# Stepwise mutation of a nanobody against a DUF222 domain-containing protein

The target is a DUF222 domain-containing protein from Actinomycetes.

Target sequence: MTSFAGWSAAELTALAKALHEARFAHEPNDSLVWQSPTVIDLHVAALQELERRRPRRPGSGAPSNGERWLRWRGRPEQEVVVRNLARDPELLQRCRDEGAPFVRALLRPFILEDADVDAILSQARATDRWPDGDADSDERTPAP

Starting nanobody, numbered sequentially along the chain: EVQLVESGGGLVQAGGSLRLSCVASGITSLGDYLAWYRQPPGNERDWVATIYRGSTRYADSVKGRFTVSRDNAKNTLYLQMNSLEPEDTATYYCWDMWGDIWGQGTLVTVSS

Predicted complex (target, then binder):
Amino acid sequence: MTSFAGWSAAELTALAKALHEARFAHEPNDSLVWQSPTVIDLHVAALQELERRRPRRPGSGAPSNGERWLRWRGRPEQEVVVRNLARDPELLQRCRDEGAPFVRALLRPFILEDADVDAILSQARATDRWPDGDADSDERTPAP
Amino acid sequence: EVQLVESGGGLVQAGGSLRLSCVASGITSLGDYLAWYRQPPGNERDWVATIYRGSTRYADSVKGRFTVSRDNAKNTLYLQMNSLEPEDTATYYCWDMWGDIWGQGTLVTVSS
Repeated sequence: MTSFAGWSAAELTALAKALHEARFAHEPNDSLVWQSPTVIDLHVAALQELERRRPRRPGSGAPSNGERWLRWRGRPEQEVVVRNLARDPELLQRCRDEGAPFVRALLRPFILEDADVDAILSQARATDRWPDGDADSDERTPAP
Repeated sequence: EVQLVESGGGLVQAGGSLRLSCVASGITSLGDYLAWYRQPPGNERDWVATIYRGSTRYADSVKGRFTVSRDNAKNTLYLQMNSLEPEDTATYYCWDMWGDIWGQGTLVTVSS
């Protein structure tokens, strides 16, 4: 489906950055974009091609090649994802109903362990109870 | 050859402060998705802070004590570290996420 023959590494980096920003940098995000299988597939393919082209450098001190973009732990996108899921109760409910495989597919290219999925859903539920521009009650907070 | 160069590390007493700097060498500019990581002796490299398109994020262990910032005119990323604790002892690395470029690190030692 997607061929990157003839693309430079710089062009691929720009594409991957644009797709990453479109999916993960906005609040609220655009569900047509961030959930689109086509957008997700292209995002993943661009990153995979960049990793395939990367020179090996044993002993560099960097995280393992190819997986640095994919590991969920430590990613600042976590907070954005949690807040955007909290704004979409129907999607959040689907994440809970369909479970980890659905959440992992939604958040490709990130690699999530089961504990990561549980944390996202728990935090999004708590944040959903903070609808403060609008409504609800409360006492406050569980703070974010 | 393109490299990131960290500086500003050293030995400091607990409660003290340091400011780390990271610059790109050559003609390369730092991108807009930059991070600091640290590797305590004998441990894995852990995420510390990120700056991405003006937004900042911090690991819980440093929140309120560390501040990441950048100066686009100087093409420099900073990490201001206040109220340092012995557990902050580590080699600190900057990382340009999109360029997949790491620095060689600067050692911070916090003595009790």

All structures and outcomes below are computed predictions, plausible but unverified by experiment.

## Step 1: W95Y

Binder W95, in CDR3, rests against target R68. In a word, the prediction for W95Y is worse. The model finds no reliable pose, so the cause is uncertain, although tyrosine may offer the arginine too small a surface. The starting design remains the reference, the best design so far.

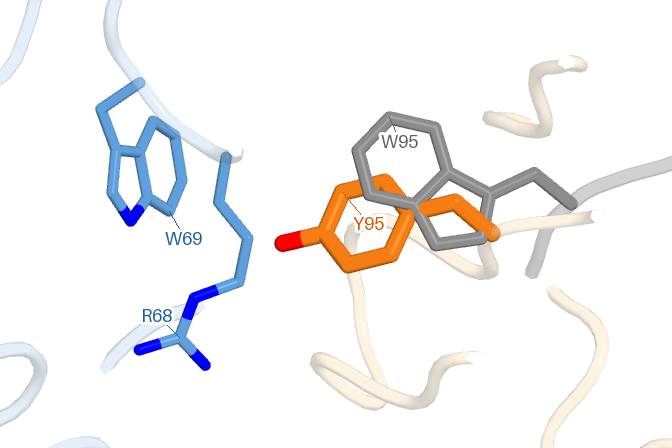
W95Y near target R68 and W69, with the old side chain gray, the new one orange and target residues blue. The close-ups each come from a single predicted structure, whose polar contacts are dashed; the discussion ignores those that don't recur across predictions.

## Step 2: S55L

Binder S55, in CDR2, has no stable contact with the target. When modeled, S55L appears to enhance binding greatly. Leucine meets target P76, and binder R57 gains contact with target R75 and Q78. A nonpolar side chain probably suits the proline ring. This design becomes the reference.

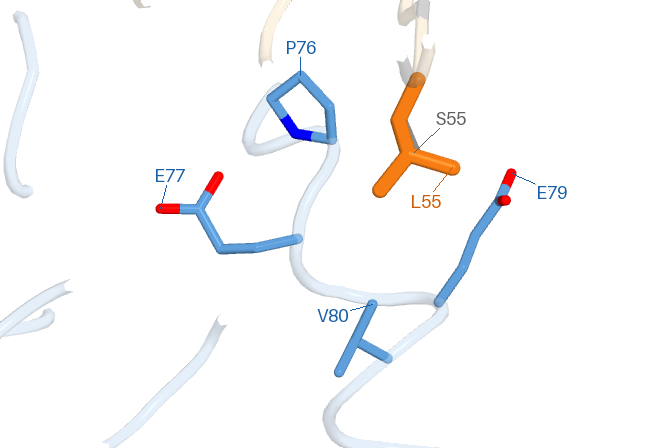
S55L near target P76, E77, E79 and V80, with the old binder laid onto the new pose.

## Step 3: M97K

Binder M97, in CDR3, lies against target W69. M97K leaves the predicted hold on the target about as it was. Lysine touches target R68 and W69 and forms a backbone hydrogen bond with R68, but brings positive charge near target R75. These effects may cancel, and methionine is retained.

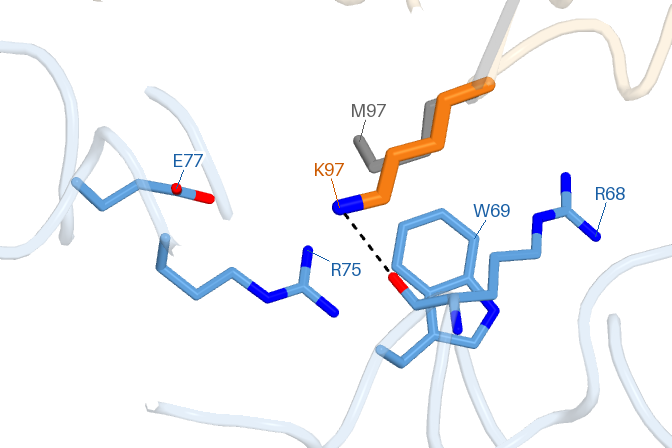
M97K near target R68, W69, R75 and E77.

## Step 4: R57S

Binder R57, in CDR2, runs along target G74, R75, P76 and Q78, hydrogen bonding to the last. The binder bearing R57S is predicted to outperform the reference. Serine hydrogen bonds to the backbone of target G74 and still touches P76. In the framework, binder Y37 and R45 gain hydrogen bonds to target E67 and the S60 backbone, respectively. A small, neutral residue may let the binder settle better beside the positive target R75. The reference now carries S55L and R57S.

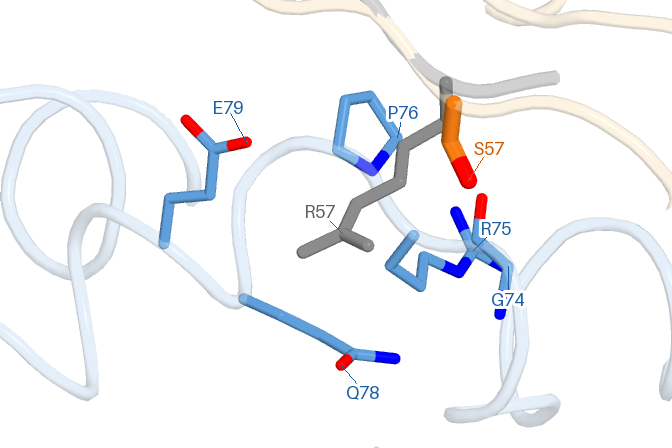
R57S near target G74, R75, P76 and Q78.

## Step 5: Y33R

Binder Y33, in CDR1, hydrogen bonds to target R75 and E77 and leans on E77. Y33R likely makes a much looser binder than the reference. No dependable pose emerges. Arginine might pair with the glutamate, but it lacks tyrosine's rigid ring and could repel target R75. The mutation is discarded.

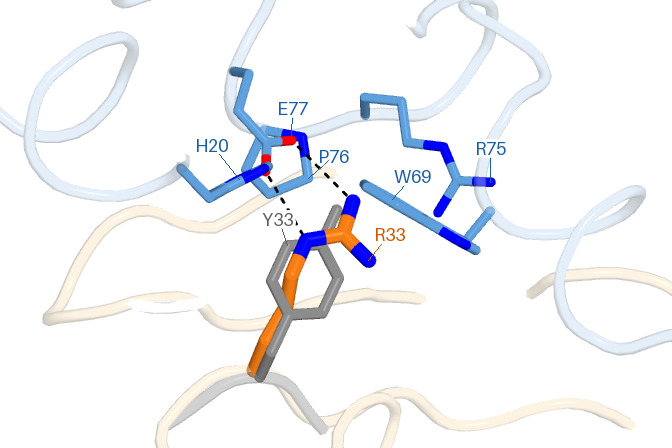
Y33R near target H20, R75, P76 and E77.

## Step 6: D100T

Binder D100, in CDR3, forms salt bridges with target R54, R57 and R68, and a backbone hydrogen bond with target R57. The forecast for D100T is, in short, far worse. Threonine keeps no lasting contact, and the hydrogen bonds to target E67 and S60 disappear. The arginine cluster seems to need a negative partner, and aspartate stays.

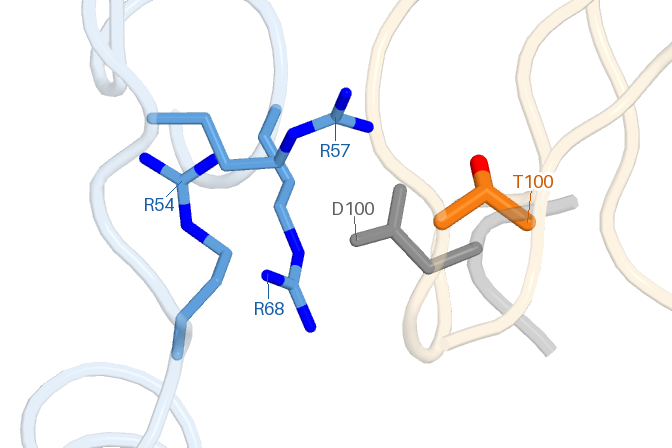
D100T near target R54, R57 and R68.

## Step 7: W98G

Binder W98, in CDR3, covers target T13, A16, K17, H20 and W69, and makes a backbone hydrogen bond with R68. In the model, W98G appears to impair binding severely. The binder has no well-defined pose, presumably because glycine leaves this broad patch uncovered and makes the loop more flexible. Tryptophan is kept.

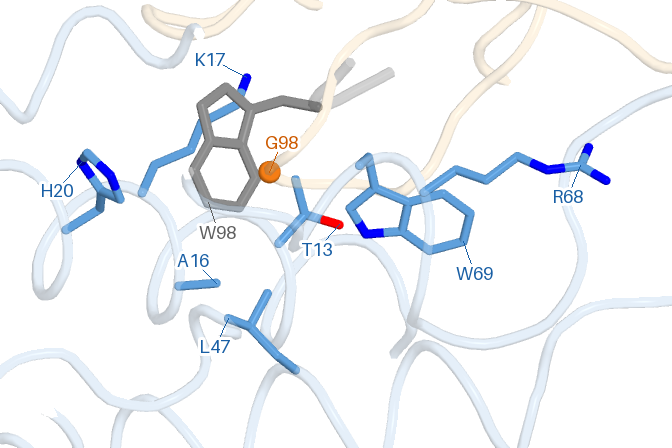
W98G near target T13, A16, K17, H20 and W69.

## Step 8: L55S

Binder L55 sits against target P76. L55S, which restores the original serine, leaves the computed hold much looser than that of the reference. Serine also reaches P76, but binder Y37 loses its bond to target E67, and binder W95 leaves target P63 and R68. Merely touching the proline seems insufficient, and the nonpolar bulk of leucine may steady the whole pose. Leucine remains.

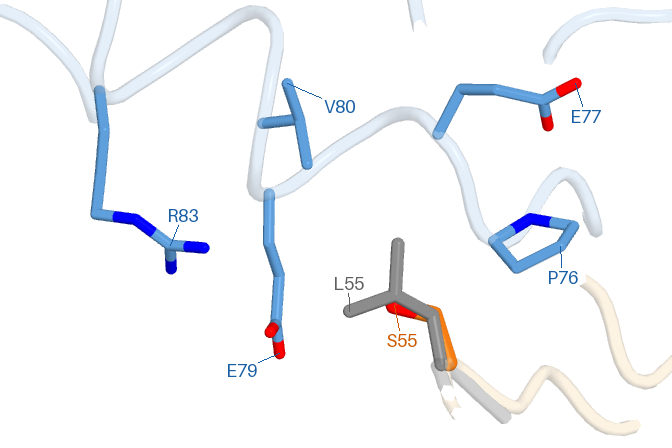
L55S near target P76, E77, E79 and V80.

## Step 9: Y52N

Binder Y52, in CDR2, contacts target H20, A25 and E77. The binder bearing Y52N is expected to fall far short of the reference. Asparagine only grazes target P76, and is probably too short to span the surface that the aromatic ring covers. The mutation is not adopted.

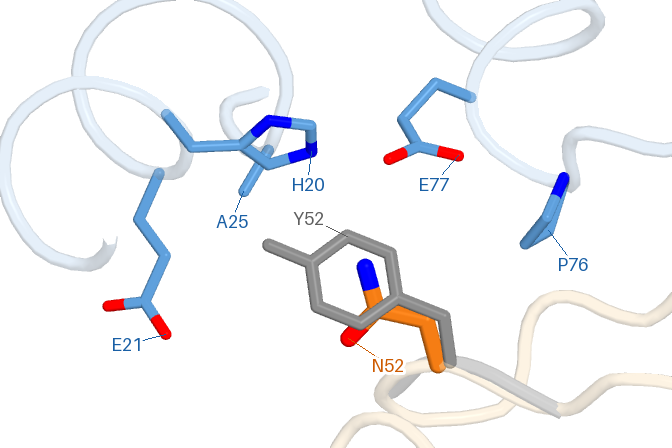
Y52N near target H20, A25, P76 and E77.

## Step 10: W98Y

Binder W98 reaches from the target helix bearing T13, A16, K17 and H20 across to W69. W98Y likely yields a looser binder than the reference. Tyrosine preserves contact with target K17 and W69 and the backbone bond with R68, but gives up T13, A16 and H20. A single ring apparently covers only part of the patch, and the reference stands.

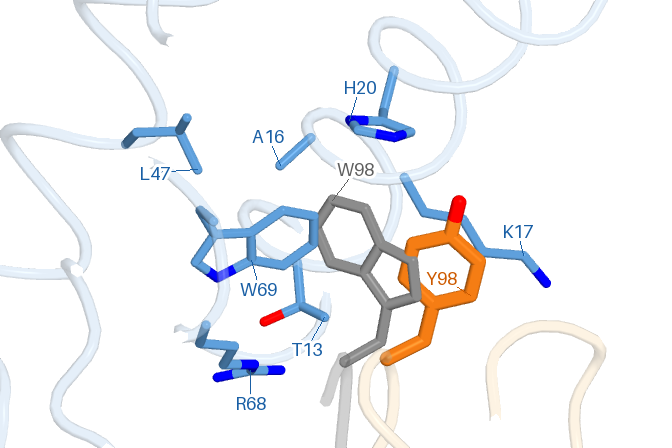
W98Y near target A16, K17, H20, R68 and W69.

## Step 11: W98D

The surface beneath binder W98 includes the positively charged target K17. Put briefly, W98D is predicted to be much worse. Aspartate forms a salt bridge with K17 but loses the other contacts of tryptophan. An ion pair seems a poor substitute for broad aromatic coverage, and the mutation is dropped.

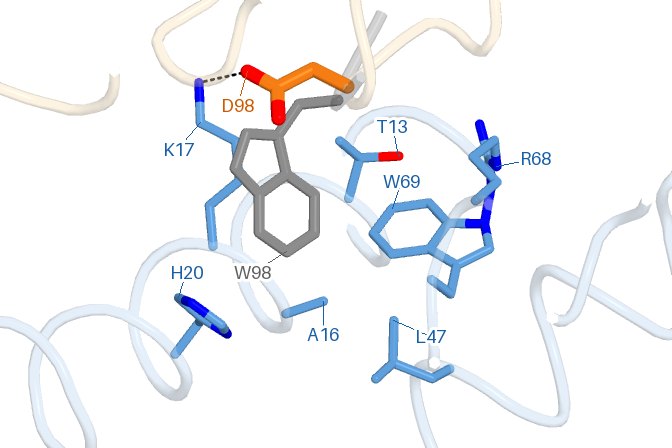
W98D near target A16, K17, H20 and W69.

## Step 12: S57D

Binder S57 touches target G74 and P76 and hydrogen bonds to the G74 backbone. As modeled, S57D appears to weaken binding. Aspartate stays against both residues but loses that bond, and the framework bonds to target E67 and S60 also lapse. A likely reason is that a carboxylate, unlike a hydroxyl, cannot donate a hydrogen bond. Serine is retained.

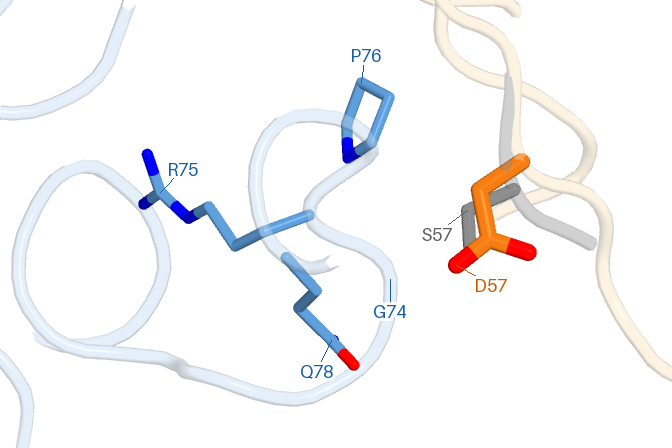
S57D near target G74, R75, P76 and Q78.

## Step 13: W98F

The ring system of binder W98 lies between the target's K17 helix and W69. W98F leaves the predicted grip far looser. Phenylalanine contacts target A16, K17 and H20, but loses T13, W69 and the backbone bond with R68. Since tyrosine keeps the latter two and costs less, that side of the patch, or a polar group on the ring, may matter particularly. The reference is unchanged.

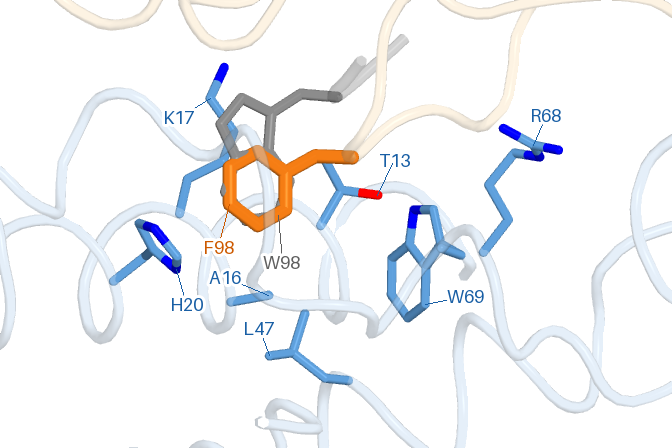
W98F near target A16, K17, H20, R68 and W69.

## Step 14: Y33G

Binder Y33 links target R75 and E77 through hydrogen bonds. The binder bearing Y33G is computed to underperform the reference by a wide margin. As with arginine, the model cannot place the binder with confidence, which suggests that the ring and hydroxyl help fix its orientation. Tyrosine stays.

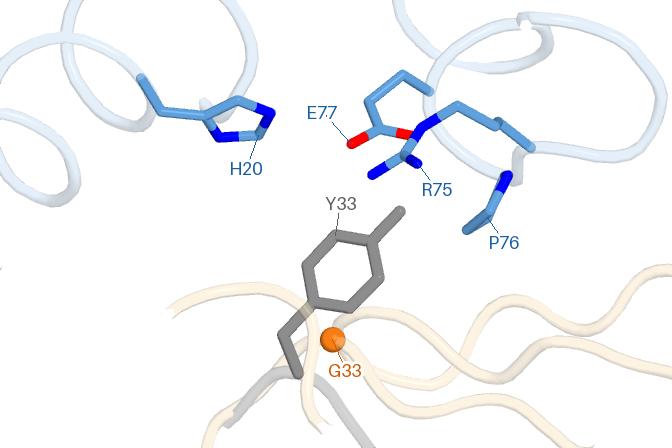
Y33G near target H20, R75, P76 and E77.

## Step 15: D32P

Binder D32, in CDR1, forms a salt bridge with target K17 in the starting design but only brushes it in the reference. D32P likely loosens binding. Proline makes no persistent contact. Binder Y52 and W98 gain target E21, while binder R45 loses target S60 and G61. Proline may distort the loop, or the lost charge may matter. It is not carried forward.

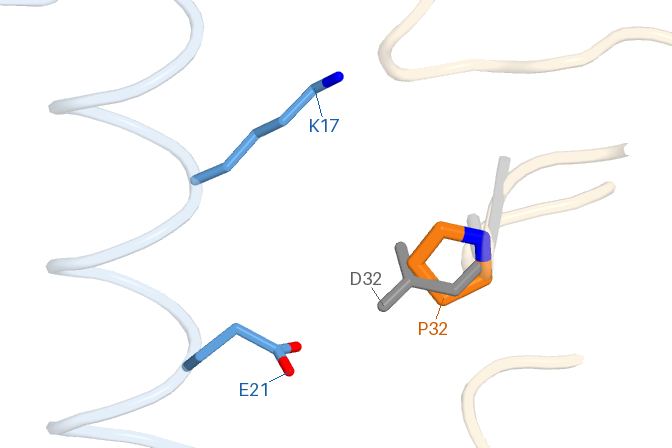
D32P near target K17 and E21.

## Step 16: D100L

Binder D100 pairs its charge with target R54, R57 and R68. The computed verdict on D100L is far worse. The pose moves, bringing leucine against target L50, E51, R54 and W69, while binder Y37 loses target P63 and E67. As with threonine, the missing salt bridges are the probable cause, and new nonpolar contacts do not appear to compensate. Aspartate is kept.

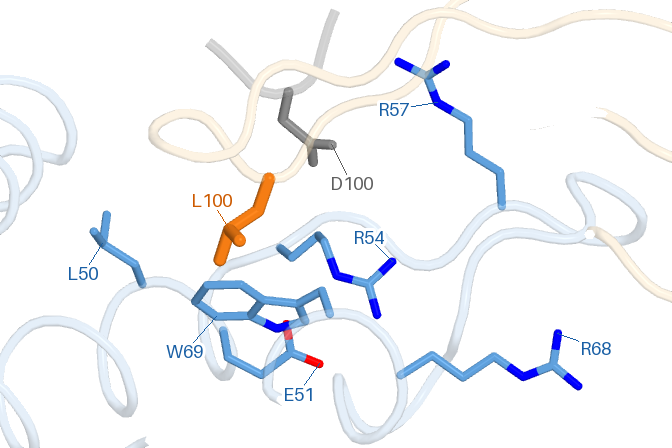
D100L near target L50, E51, R54, R57, R68 and W69.

## Step 17: D32Y

Binder D32 makes only marginal contact with target K17. Modeling D32Y suggests that it impairs binding sharply. Tyrosine skims target E21, binder Y37 loses its bond to target E67, and binder W98 loses target T13. These changes do not readily explain so large an effect, though proline and tyrosine both remove a negative charge near K17. The mutation is rejected.

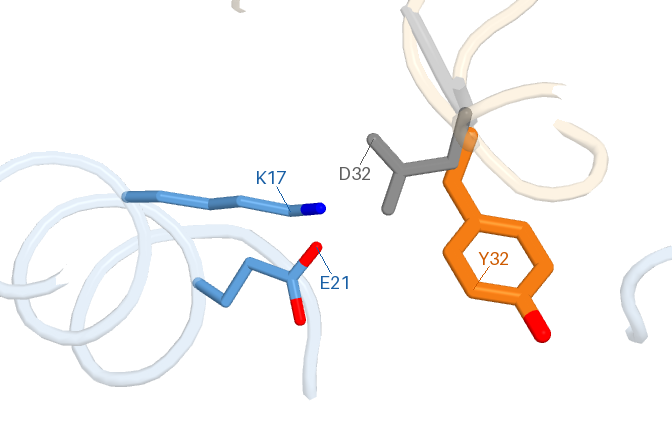
D32Y near target K17 and E21.

## The resulting design and what the target favors

The best design carries S55L and R57S. It has a confidently modeled interface and is predicted to bind far better than the starting nanobody.

Final sequence: EVQLVESGGGLVQAGGSLRLSCVASGITSLGDYLAWYRQPPGNERDWVATIYRGLTSYADSVKGRFTVSRDNAKNTLYLQMNSLEPEDTATYYCWDMWGDIWGQGTLVTVSS

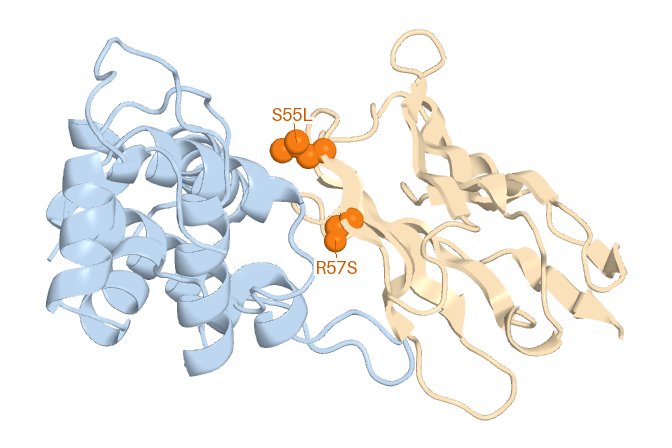
The final complex, with the target pale blue, the binder pale orange and the side chains changed by S55L and R57S as orange spheres.

In CDR3, the predictions favor tryptophan at binder position 98, spanning the target's K17 helix and W69, and aspartate at 100, facing target R54, R57 and R68. Tryptophan is also preferred at 95, against target P63 and R68, whereas 97 accepts methionine or lysine.

In the other loops, they favor tyrosine at binder position 33 to bond with target R75 and E77, and tyrosine at 52 to cover target H20, A25 and E77. Binder position 55 suits a nonpolar leucine against target P76, and 57 a small, neutral hydrogen bond donor for the G74 backbone. Aspartate is preferred at 32 despite its slight contact. Binder framework residues Y37, R45, W47 and W102 also contact the target, but their importance is untested.

The predictions argue against shrinking or replacing the binder's aromatic residues at 33, 52, 95 and 98, removing the negative charge at 32 or 100, returning to serine at 55, or placing either charge at 57.